# Designing a nanobody against Cse2/CasB

The target is Cse2/CasB from Sphingomonas, a protein of the type I-E CRISPR system, and the sequence used may cover just one domain of it.

Target sequence: MVEISKQFGSRDRDLRGAPPTMSSGDRAALRRMDLKREHVVDVAVIKLLTEVKIPRHVQMLDWQRWRMIAHIAAILSGTGKLTAHAPFRRFGAVLNEAGYSENRLLRLLSTHGDALYDQVYRATRIIAQKGKQPVDLWTMYHLLDPDQKQAERARIRIAQDYYTAEVADKGDVE

The binder is a 114-residue nanobody. Both chains are numbered sequentially, not by an antibody scheme.

Starting nanobody: QVQLVESGGGLVQAEGSLRLSCLVSGDTSNAVLIGWYRQAPGKQREFVARILLDVVTQYADSVRGRFTISKDNSKKTLYLQMGSLQPEDTAVYYCRLASPETYWGQGTQVTVSS

In silico complex, binder last:
């Protein structure tokens, strides 16, 4: 995820010192892509994942999740001045900081299947609109896991982090 | 759908103990949160304790170490074991279930005398 986030920014080089290879056109394509068009080959996604050295068989096994991650990273990066990913910026806590309502959170945590992609997209848009990036993209990747055990672990983590932030905030509010 | 019925409230002396029960009926398969809230006279309803996704327990700082939330799935009952009770714990205690629709019980009165 750190390597993916770096492809959208010009300020951070990868650990090898190489500049990002994503063009402005590729970044725009990732921001505008239609995830509902599953039969379309997303050249910008393939370029991104290949640049960060994700093996092609892994790309194809989890293609929809990687398309979503690329899309999220593009939205959160804006025009390239913002960092999309930080592993310590826990998704549930960032949602709370962004003013993501409890009703929205409960809907996110109770949604499964293809509808979950729409909920993650809406959550991403709210984070971007409130300027609360960076955020841990790994949590969203695991939330979208077709393995329900892994997805449930991500739900538990999101809930714990959101409500822990809520308790801290309400300590001073009466 | 979902109905919540609290019981076990009453009058207790300071430093005493009380166990609240919440009987849950209906379809709870999608529940994200089940927990206890309380409202003292003239105050807003506040969080006390909750179980998230059947696994994670959380407590308000004011009750941590004194109260224990638990549930018995076979009896469809949520519990709040309250120990070391103080007069400031006096409130109506409400059971809550959310998924994503929120359900509240009717409340049970807990009064702690000095």
């Amino acid at each position: 995820m750190v390597e993916i986030s770096k492809q959208f920014g010009s300020r951070d080089r990868d650990l090898r010192g190489a500049p990002p290879t994503m063009s402005s056109g590729d970044r725009a394509a990732l921001r505008r892509m239609d995830l509902k068009r599953e039969h379309v080959v997303d050249v910008a996604v393939i370029k991104l994942l290949t640049e960060v050295k994700i093996p092609r068989h892994v790309q194809m096994l989890d293609w929809q999740r990687w398309r979503m991650i690329a899309h999220i990273a593009a939205i959160l990066s804006g025009t390239g001045k913002l960092t999309a990913h930080a592993p310590f910026r826990r998704f549930g806590a960032v949602l709370n900081e962004a003013g993501y309502s409890e009703n929205r959170l409960l809907r996110l945590l109770s949604t499964h299947g293809d509808a979950l992609y729409d909920q993650v997209y809406r959550a991403t848009r709210i984070i971007a609109q409130k300027g609360k990036q960076p955020v841990d993209l790994w949590t969203m990747y695991h939330l979208l896991d077709p393995d329900q055990k892994q997805a449930e672990r991500a739900r538990i983590r999101i809930a714990q982090d959101y409500y822990t932030a809520e308790v801290a905030d309400k300590g001073d509010v009466e | 759908q979902v109905q919540l019925v609290e019981s076990g409230g009453g009058l207790v002396q300071a430093e005493g103990s009380l166990r609240l029960s919440c009987l849950v009926s209906g379809d709870t398969s999608n529940a994200v949160l089940i927990g206890w809230y309380r409202q003292a006279p003239g105050k807003q309803r506040e969080f006390v304790a909750r179980i998230l996704l059947d696994v994670v327990t959380q407590y308000a700082d004011s009750v941590r170490g004194r109260f224990t939330i638990s549930k018995d799935n076979s009896k469809k009952t949520l519990y709040l074991q309250m120990g070391s009770l103080q007069p400031e714990d006096t409130a109506v205690y409400y059971c809550r279930l959310a998924s994503p629709e929120t359900y509240w019980g009717q409340g049970t009165q807990v009064t702690v005398s000095s």

The site is mostly helical and spans two stretches of the target. One includes E102, L106, L109 and S110, and the other runs from R155 through I156, A159, Q160 and Y163 to V167 and the loop beyond. At the start, the binder's CDR3 meets the first stretch, CDR2 lies along the second, and CDR1 touches both. Every structure and effect on binding described here is computed, not measured.

## The CDR2 and CDR1 side chains

What does L to F at position 52 do to the binder's predicted affinity for the target? It lowers it sharply. The binder's L52 in CDR2 rests against the target's A159 and Y163, whereas the phenylalanine variant has no reliable docked position. The rigid ring may be too bulky for the space beside this helix, and leucine stays.

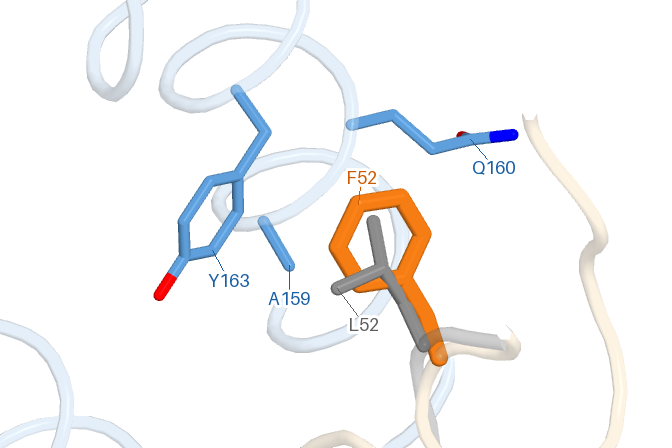
L to F at binder position 52 is shown near target A159, Q160 and Y163, with the old side chain gray, the new one orange and target residues blue. Only one of the repeated predictions is pictured each time, with dashes for its possible hydrogen bonds; the text goes by what most predictions agree on, which may be fewer bonds.

With L to F at position 53, is modelled binding tightened or loosened? Tightened, by the look of it. The binder's L53, also in CDR2, touches the target's R155 and I156. Phenylalanine keeps both and adds L109 and A159, while the binder shifts and its V55 eases away from I156. The broader ring probably helps by bridging the two stretches of the site. F53 is carried forward.

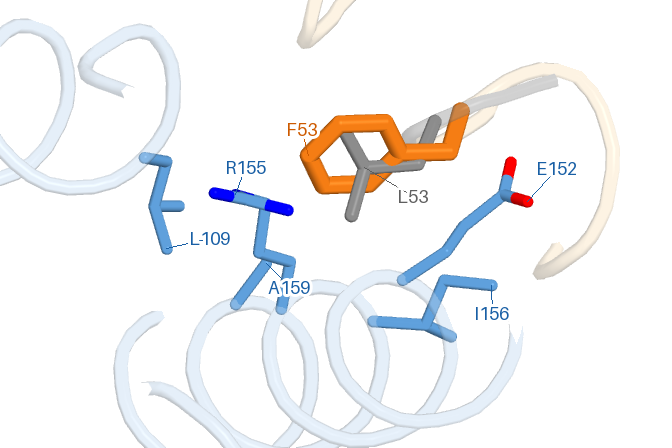
L to F at binder position 53 is shown with target L109, E152, R155, I156 and A159.

How does L to F at position 33 affect computed binding strength? It increases it. Old and new side chains at this CDR1 position both lie against the target's Y163, and an aromatic ring plausibly makes a better partner for the tyrosine. The binder also resettles, its L52 reaching the target's Q160 and its P100 leaving L106. F33 joins F53 in the best design so far.

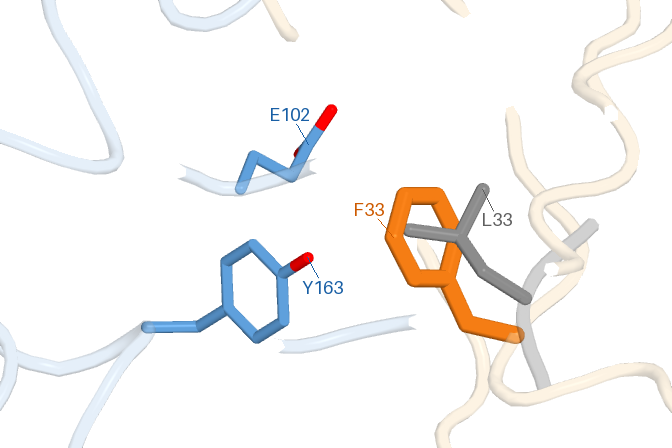
L to F at binder position 33 is shown with target E102 and Y163.

## CDR3 and the flanking loop positions

Is a variant with R to H at position 96 and A to L at position 98 predicted to bind better than the best design so far? No, it is a far poorer binder in the model, with no convincing placement on the target. Before these CDR3 substitutions, the binder's R96 forms a salt bridge with the target's E102, and its A98 sits against L106. Histidine is shorter than arginine and mostly uncharged, while leucine needs more room than alanine. Either could be responsible, and neither is kept.

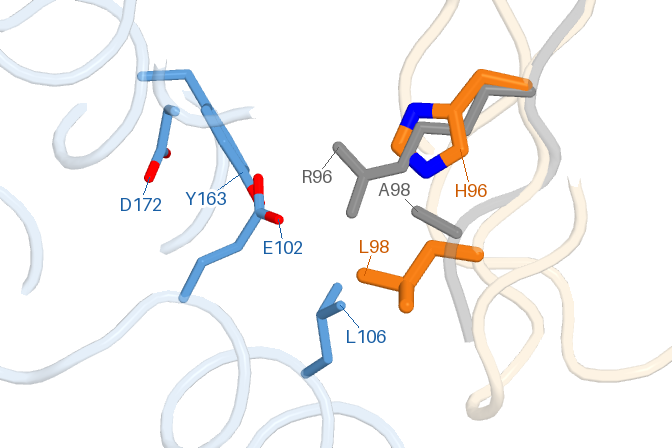
R to H at binder position 96 and A to L at position 98 are laid onto the earlier design's pose, with target E102, L106, Y163 and D172.

What do N to Q at position 30 and V to L at position 55 do to predicted affinity? They lower it. The binder's N30 in CDR1 only grazes the target's S110, as its V55 in CDR2 does I156, and the longer replacements get no better hold. Meanwhile the binder's F53 loses touch with the target's A159. That loss may contribute, but it cannot be pinned on either substitution, and both are dropped.

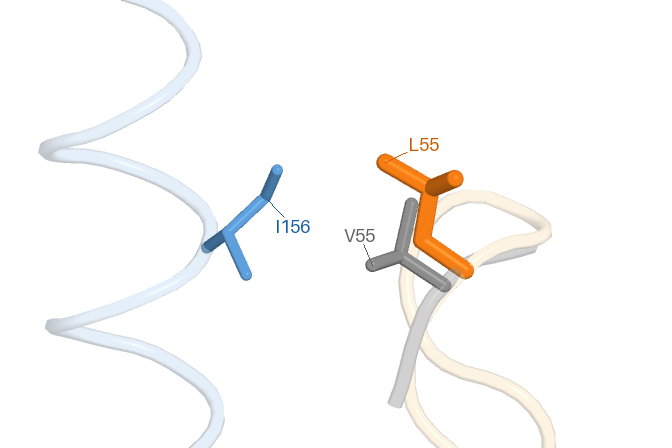
V to L at binder position 55 is shown with target I156.

With V to T at position 56 and S to N at position 99, is modelled binding tightened or loosened? Loosened a great deal, it appears, and the variant cannot be placed with confidence. The binder's V56 in CDR2 leans on the target's Q160, while its S99 in CDR3 just brushes L106. Threonine swaps a methyl for a hydroxyl, and asparagine brings a larger polar group near a hydrophobic residue. Either might disturb the packing, so the cause is unresolved. V56 and S99 remain.

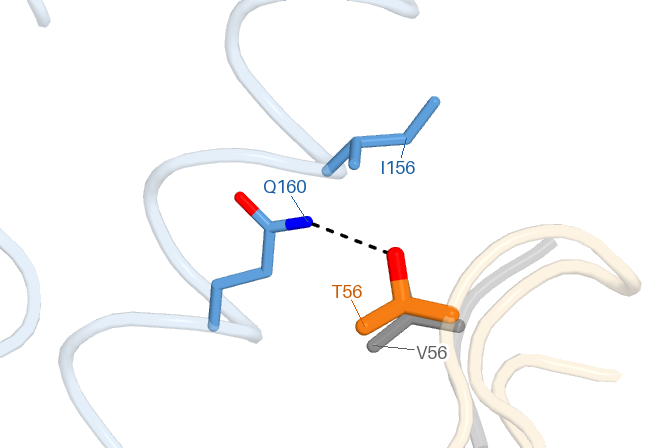
V to T at binder position 56 is shown with target I156 and Q160.

## CDR2 along the target helix

What is the impact of L to V at position 52 on computed binding strength? It falls steeply. In the best design so far, the binder's L52 touches the target's A159, Q160 and Y163, but with valine no dependable complex emerges. Valine is one carbon smaller and may fail to fill the space. Since phenylalanine also fares badly, size seems to matter in both directions, and the substitution is set aside.

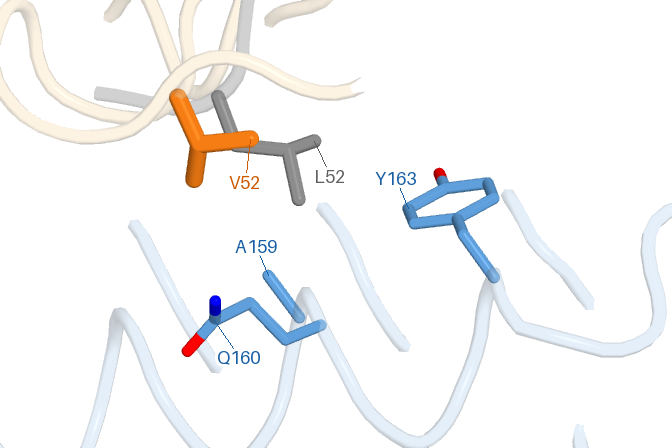
L to V at binder position 52 is shown with target A159, Q160 and Y163.

Do L to I at position 52 and Y to L at position 59 make a better binder than the best design so far? Yes, the prediction favors this variant. The binder's I52 keeps the target's A159 and Q160 but gives up Y163. Its L59, also in CDR2, lightly touches V167, where tyrosine had no consistent contact.

Further gains appear nearby. The binder's framework F47 meets the target's E166, its R50 hydrogen-bonds to the backbone of Y163, and its D61 forms a backbone-to-backbone hydrogen bond with V167. The pair may let this side of the nanobody sit more closely, though neither substitution can be credited alone. Both are carried forward.

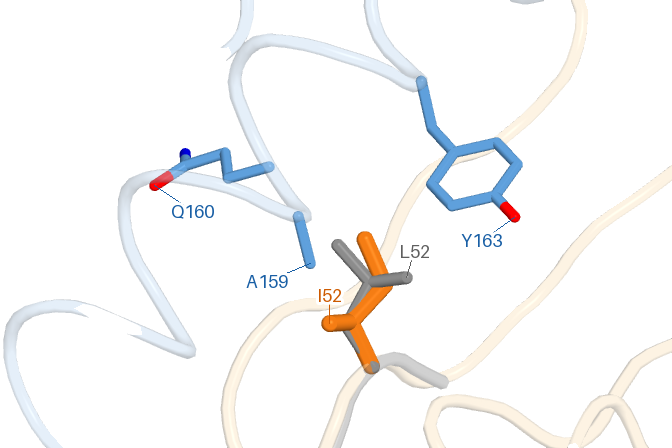
L to I at binder position 52 is shown with target A159, Q160 and Y163.

## Around the target's L106, Y163 and A159

What does A to I at position 98 do to predicted affinity? It lowers it sharply. The binder's A98 fits its lone methyl against the target's L106, and the isoleucine variant finds no reliable binding position. This suggests a tight space where extra hydrophobic bulk gets in the way, which would also fit the earlier variant containing L98. Alanine stays.

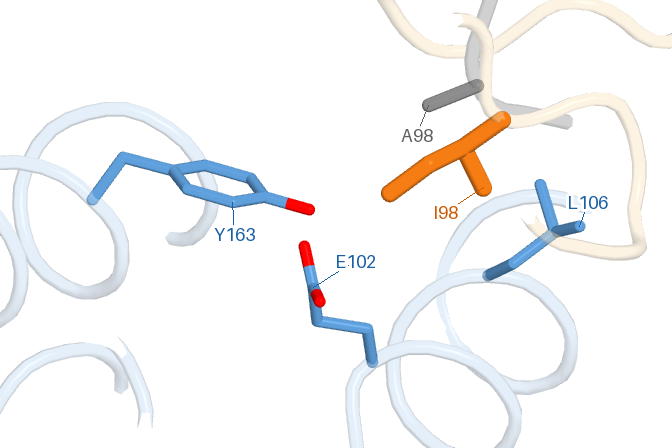
A to I at binder position 98 is shown with target E102, L106 and Y163.

With F to L at position 33 and R to N at position 50, is modelled binding tightened or loosened? Much loosened, by the look of it, with no trustworthy docking. The binder's F33 and its CDR2 residue R50 both lie against the target's Y163. R50 also hydrogen-bonds to that residue's backbone and forms a salt bridge with E166, a combination that short, neutral asparagine is unlikely to replace. Earlier designs dock with L33, so suspicion falls more on position 50, but this pair cannot prove it. Neither is adopted.

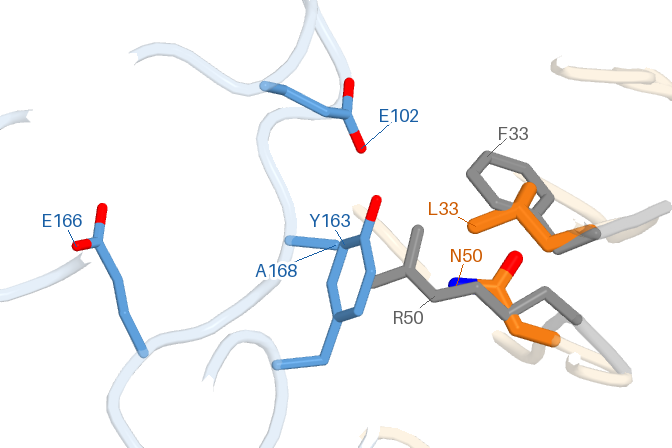
R to N at binder position 50 and F to L at position 33 are shown with target E102, Y163, E166 and A168.

How does I to S at position 52 affect computed binding strength? It decreases greatly. The binder's I52 covers the target's A159 and Q160, while the serine variant has no well-defined place on the target. A small polar side chain probably leaves that surface unfilled, in keeping with the valine result. I52 is retained.

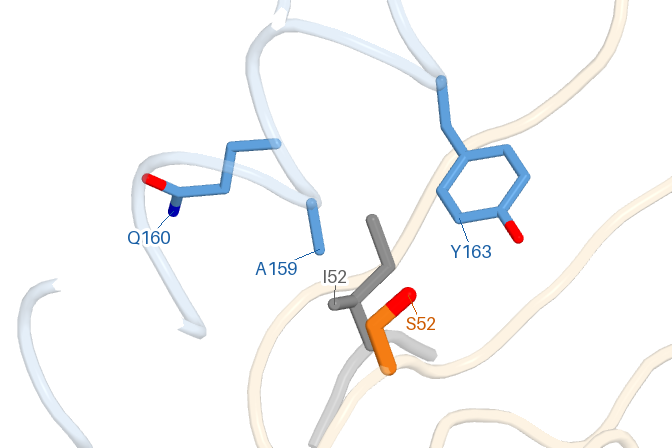
I to S at binder position 52 is shown with target A159, Q160 and Y163.

Is the variant with T to S at position 102 expected to bind better than the best design so far? No, they are about on par. The binder's T102 in CDR3 only skims the target's L106, and serine, with one methyl fewer, makes no lasting contact. So marginal a touch seems to contribute little, and the design keeps threonine.

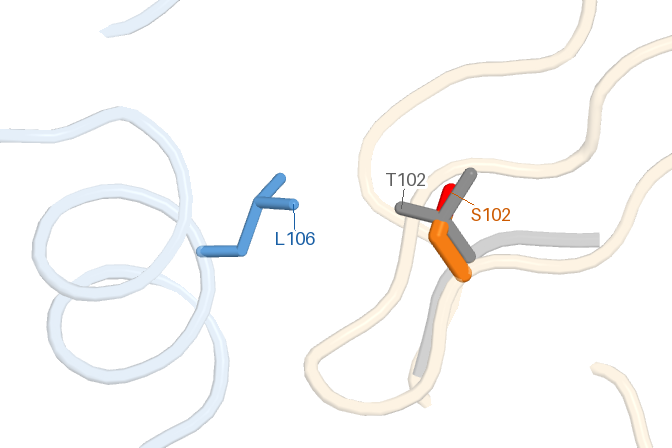
T to S at binder position 102 is shown with target L106.

## The helix from R155 to V167

What do F to I at position 33 and L to A at position 59 do to predicted affinity? They lower it substantially. The binder's I33 still meets the target's Y163, and its A59 grazes V167 as leucine did. However, the binder shifts: F47 leaves the target's E166, R50 loses its hydrogen bond to the Y163 backbone, and V55 leaves I156. The smaller side chains may support the earlier seating less well, though their shares cannot be separated. F33 and L59 stay.

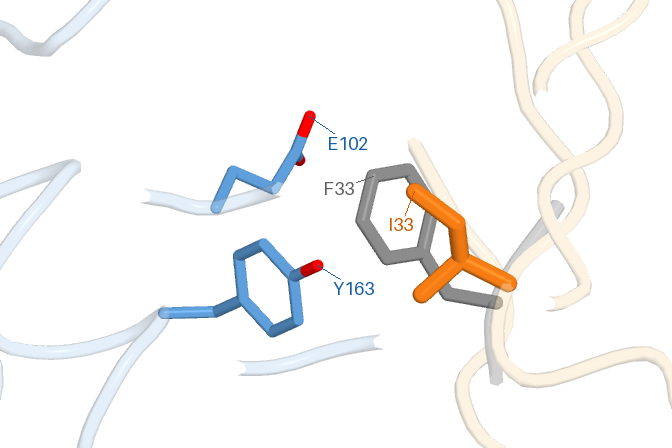
F to I at binder position 33 is shown with target E102 and Y163.

With F to M at position 53, is modelled binding tightened or loosened? Markedly loosened, it seems. Methionine touches the same target residues as phenylalanine does in the best design so far, namely L109, R155 and I156, so the local contacts do not explain the drop. The losses lie elsewhere: the binder's F47 parts from the target's E166, its Q58 parts from V167, and its R50 no longer bonds to the Y163 backbone. A rigid ring may brace the interface better than a flexible chain. F53 is kept.

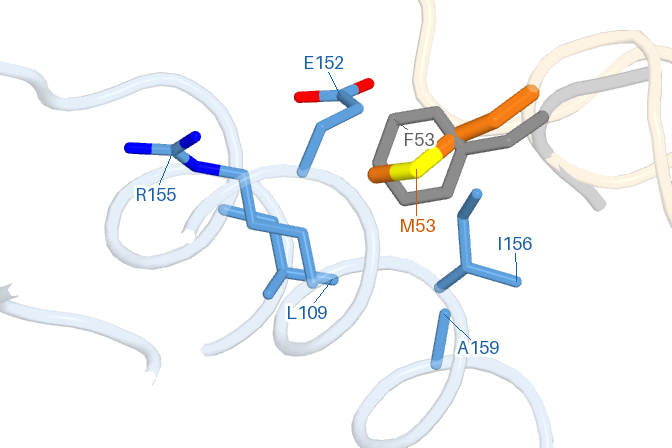
F to M at binder position 53 is shown with target L109, E152, R155, I156 and A159.

What is the impact of R to Q at position 50 on computed binding strength? It drops heavily, and no credible complex is found. Glutamine can form hydrogen bonds, but it lacks the charge that lets the binder's R50 pair with the target's E166, and it has less reach along Y163. With only this position changed, the result points to arginine's length, its charge or both, consistent with the variant containing N50. R50 remains.

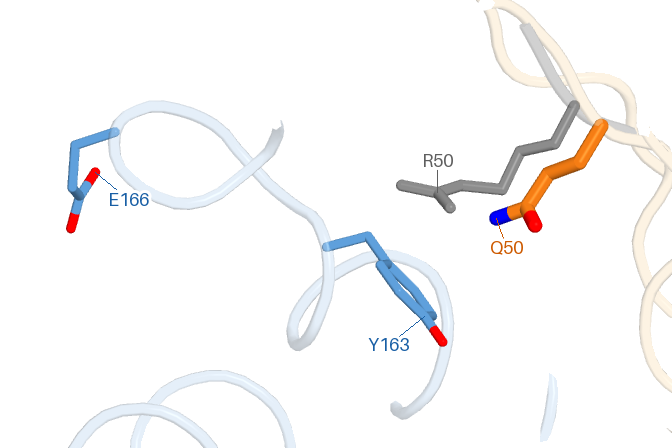
R to Q at binder position 50 is shown with target Y163 and E166.

## The resulting design

The best design overall carries L to F at positions 33 and 53, L to I at position 52 and Y to L at position 59. It is predicted to bind far better than the starting nanobody, and its interface is modelled with confidence.

Final nanobody: QVQLVESGGGLVQAEGSLRLSCLVSGDTSNAVFIGWYRQAPGKQREFVARIIFDVVTQLADSVRGRFTISKDNSKKTLYLQMGSLQPEDTAVYYCRLASPETYWGQGTQVTVSS

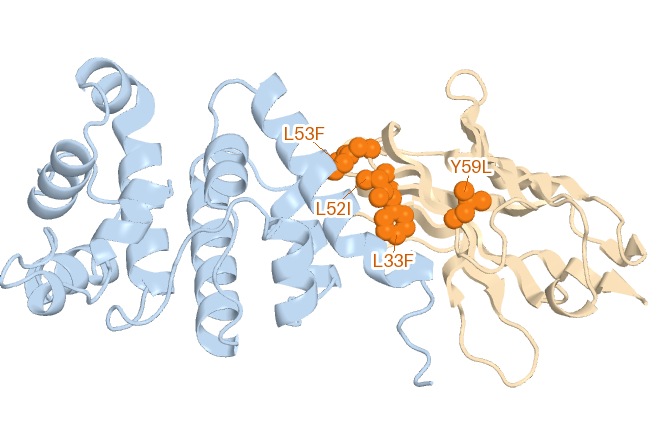
The whole final complex is shown with the target pale blue, the binder pale orange and the side chains that differ from the start as orange spheres.

## What this target wants from a binder

The predictions favor phenylalanine at two binder positions: 33, against the target's Y163, and 53, across L109, R155 and I156. They favor arginine at binder position 50, where it engages Y163 and E166. Position 52 suits an aliphatic side chain of leucine's or isoleucine's size over A159 and Q160, with the I52 and L59 pairing preferred. Position 98 suits a small residue, alanine, against L106.

The modelled interface also uses the binder's R96 to pair with the target's E102, V32 to cover L106 and L109, and V56 to meet Q160. Binder residues F47, Q58 and D61 hold the helix end around V167. None of these is tested alone, so keeping them is prudent, though not shown to be necessary.

The predictions argue against shorter, neutral residues at binder position 50, phenylalanine, valine or serine at 52, methionine at 53 and added bulk at 98. At the edge of the interface, lengthening positions 30 and 55 together lowers predicted binding, while trimming position 102 changes little.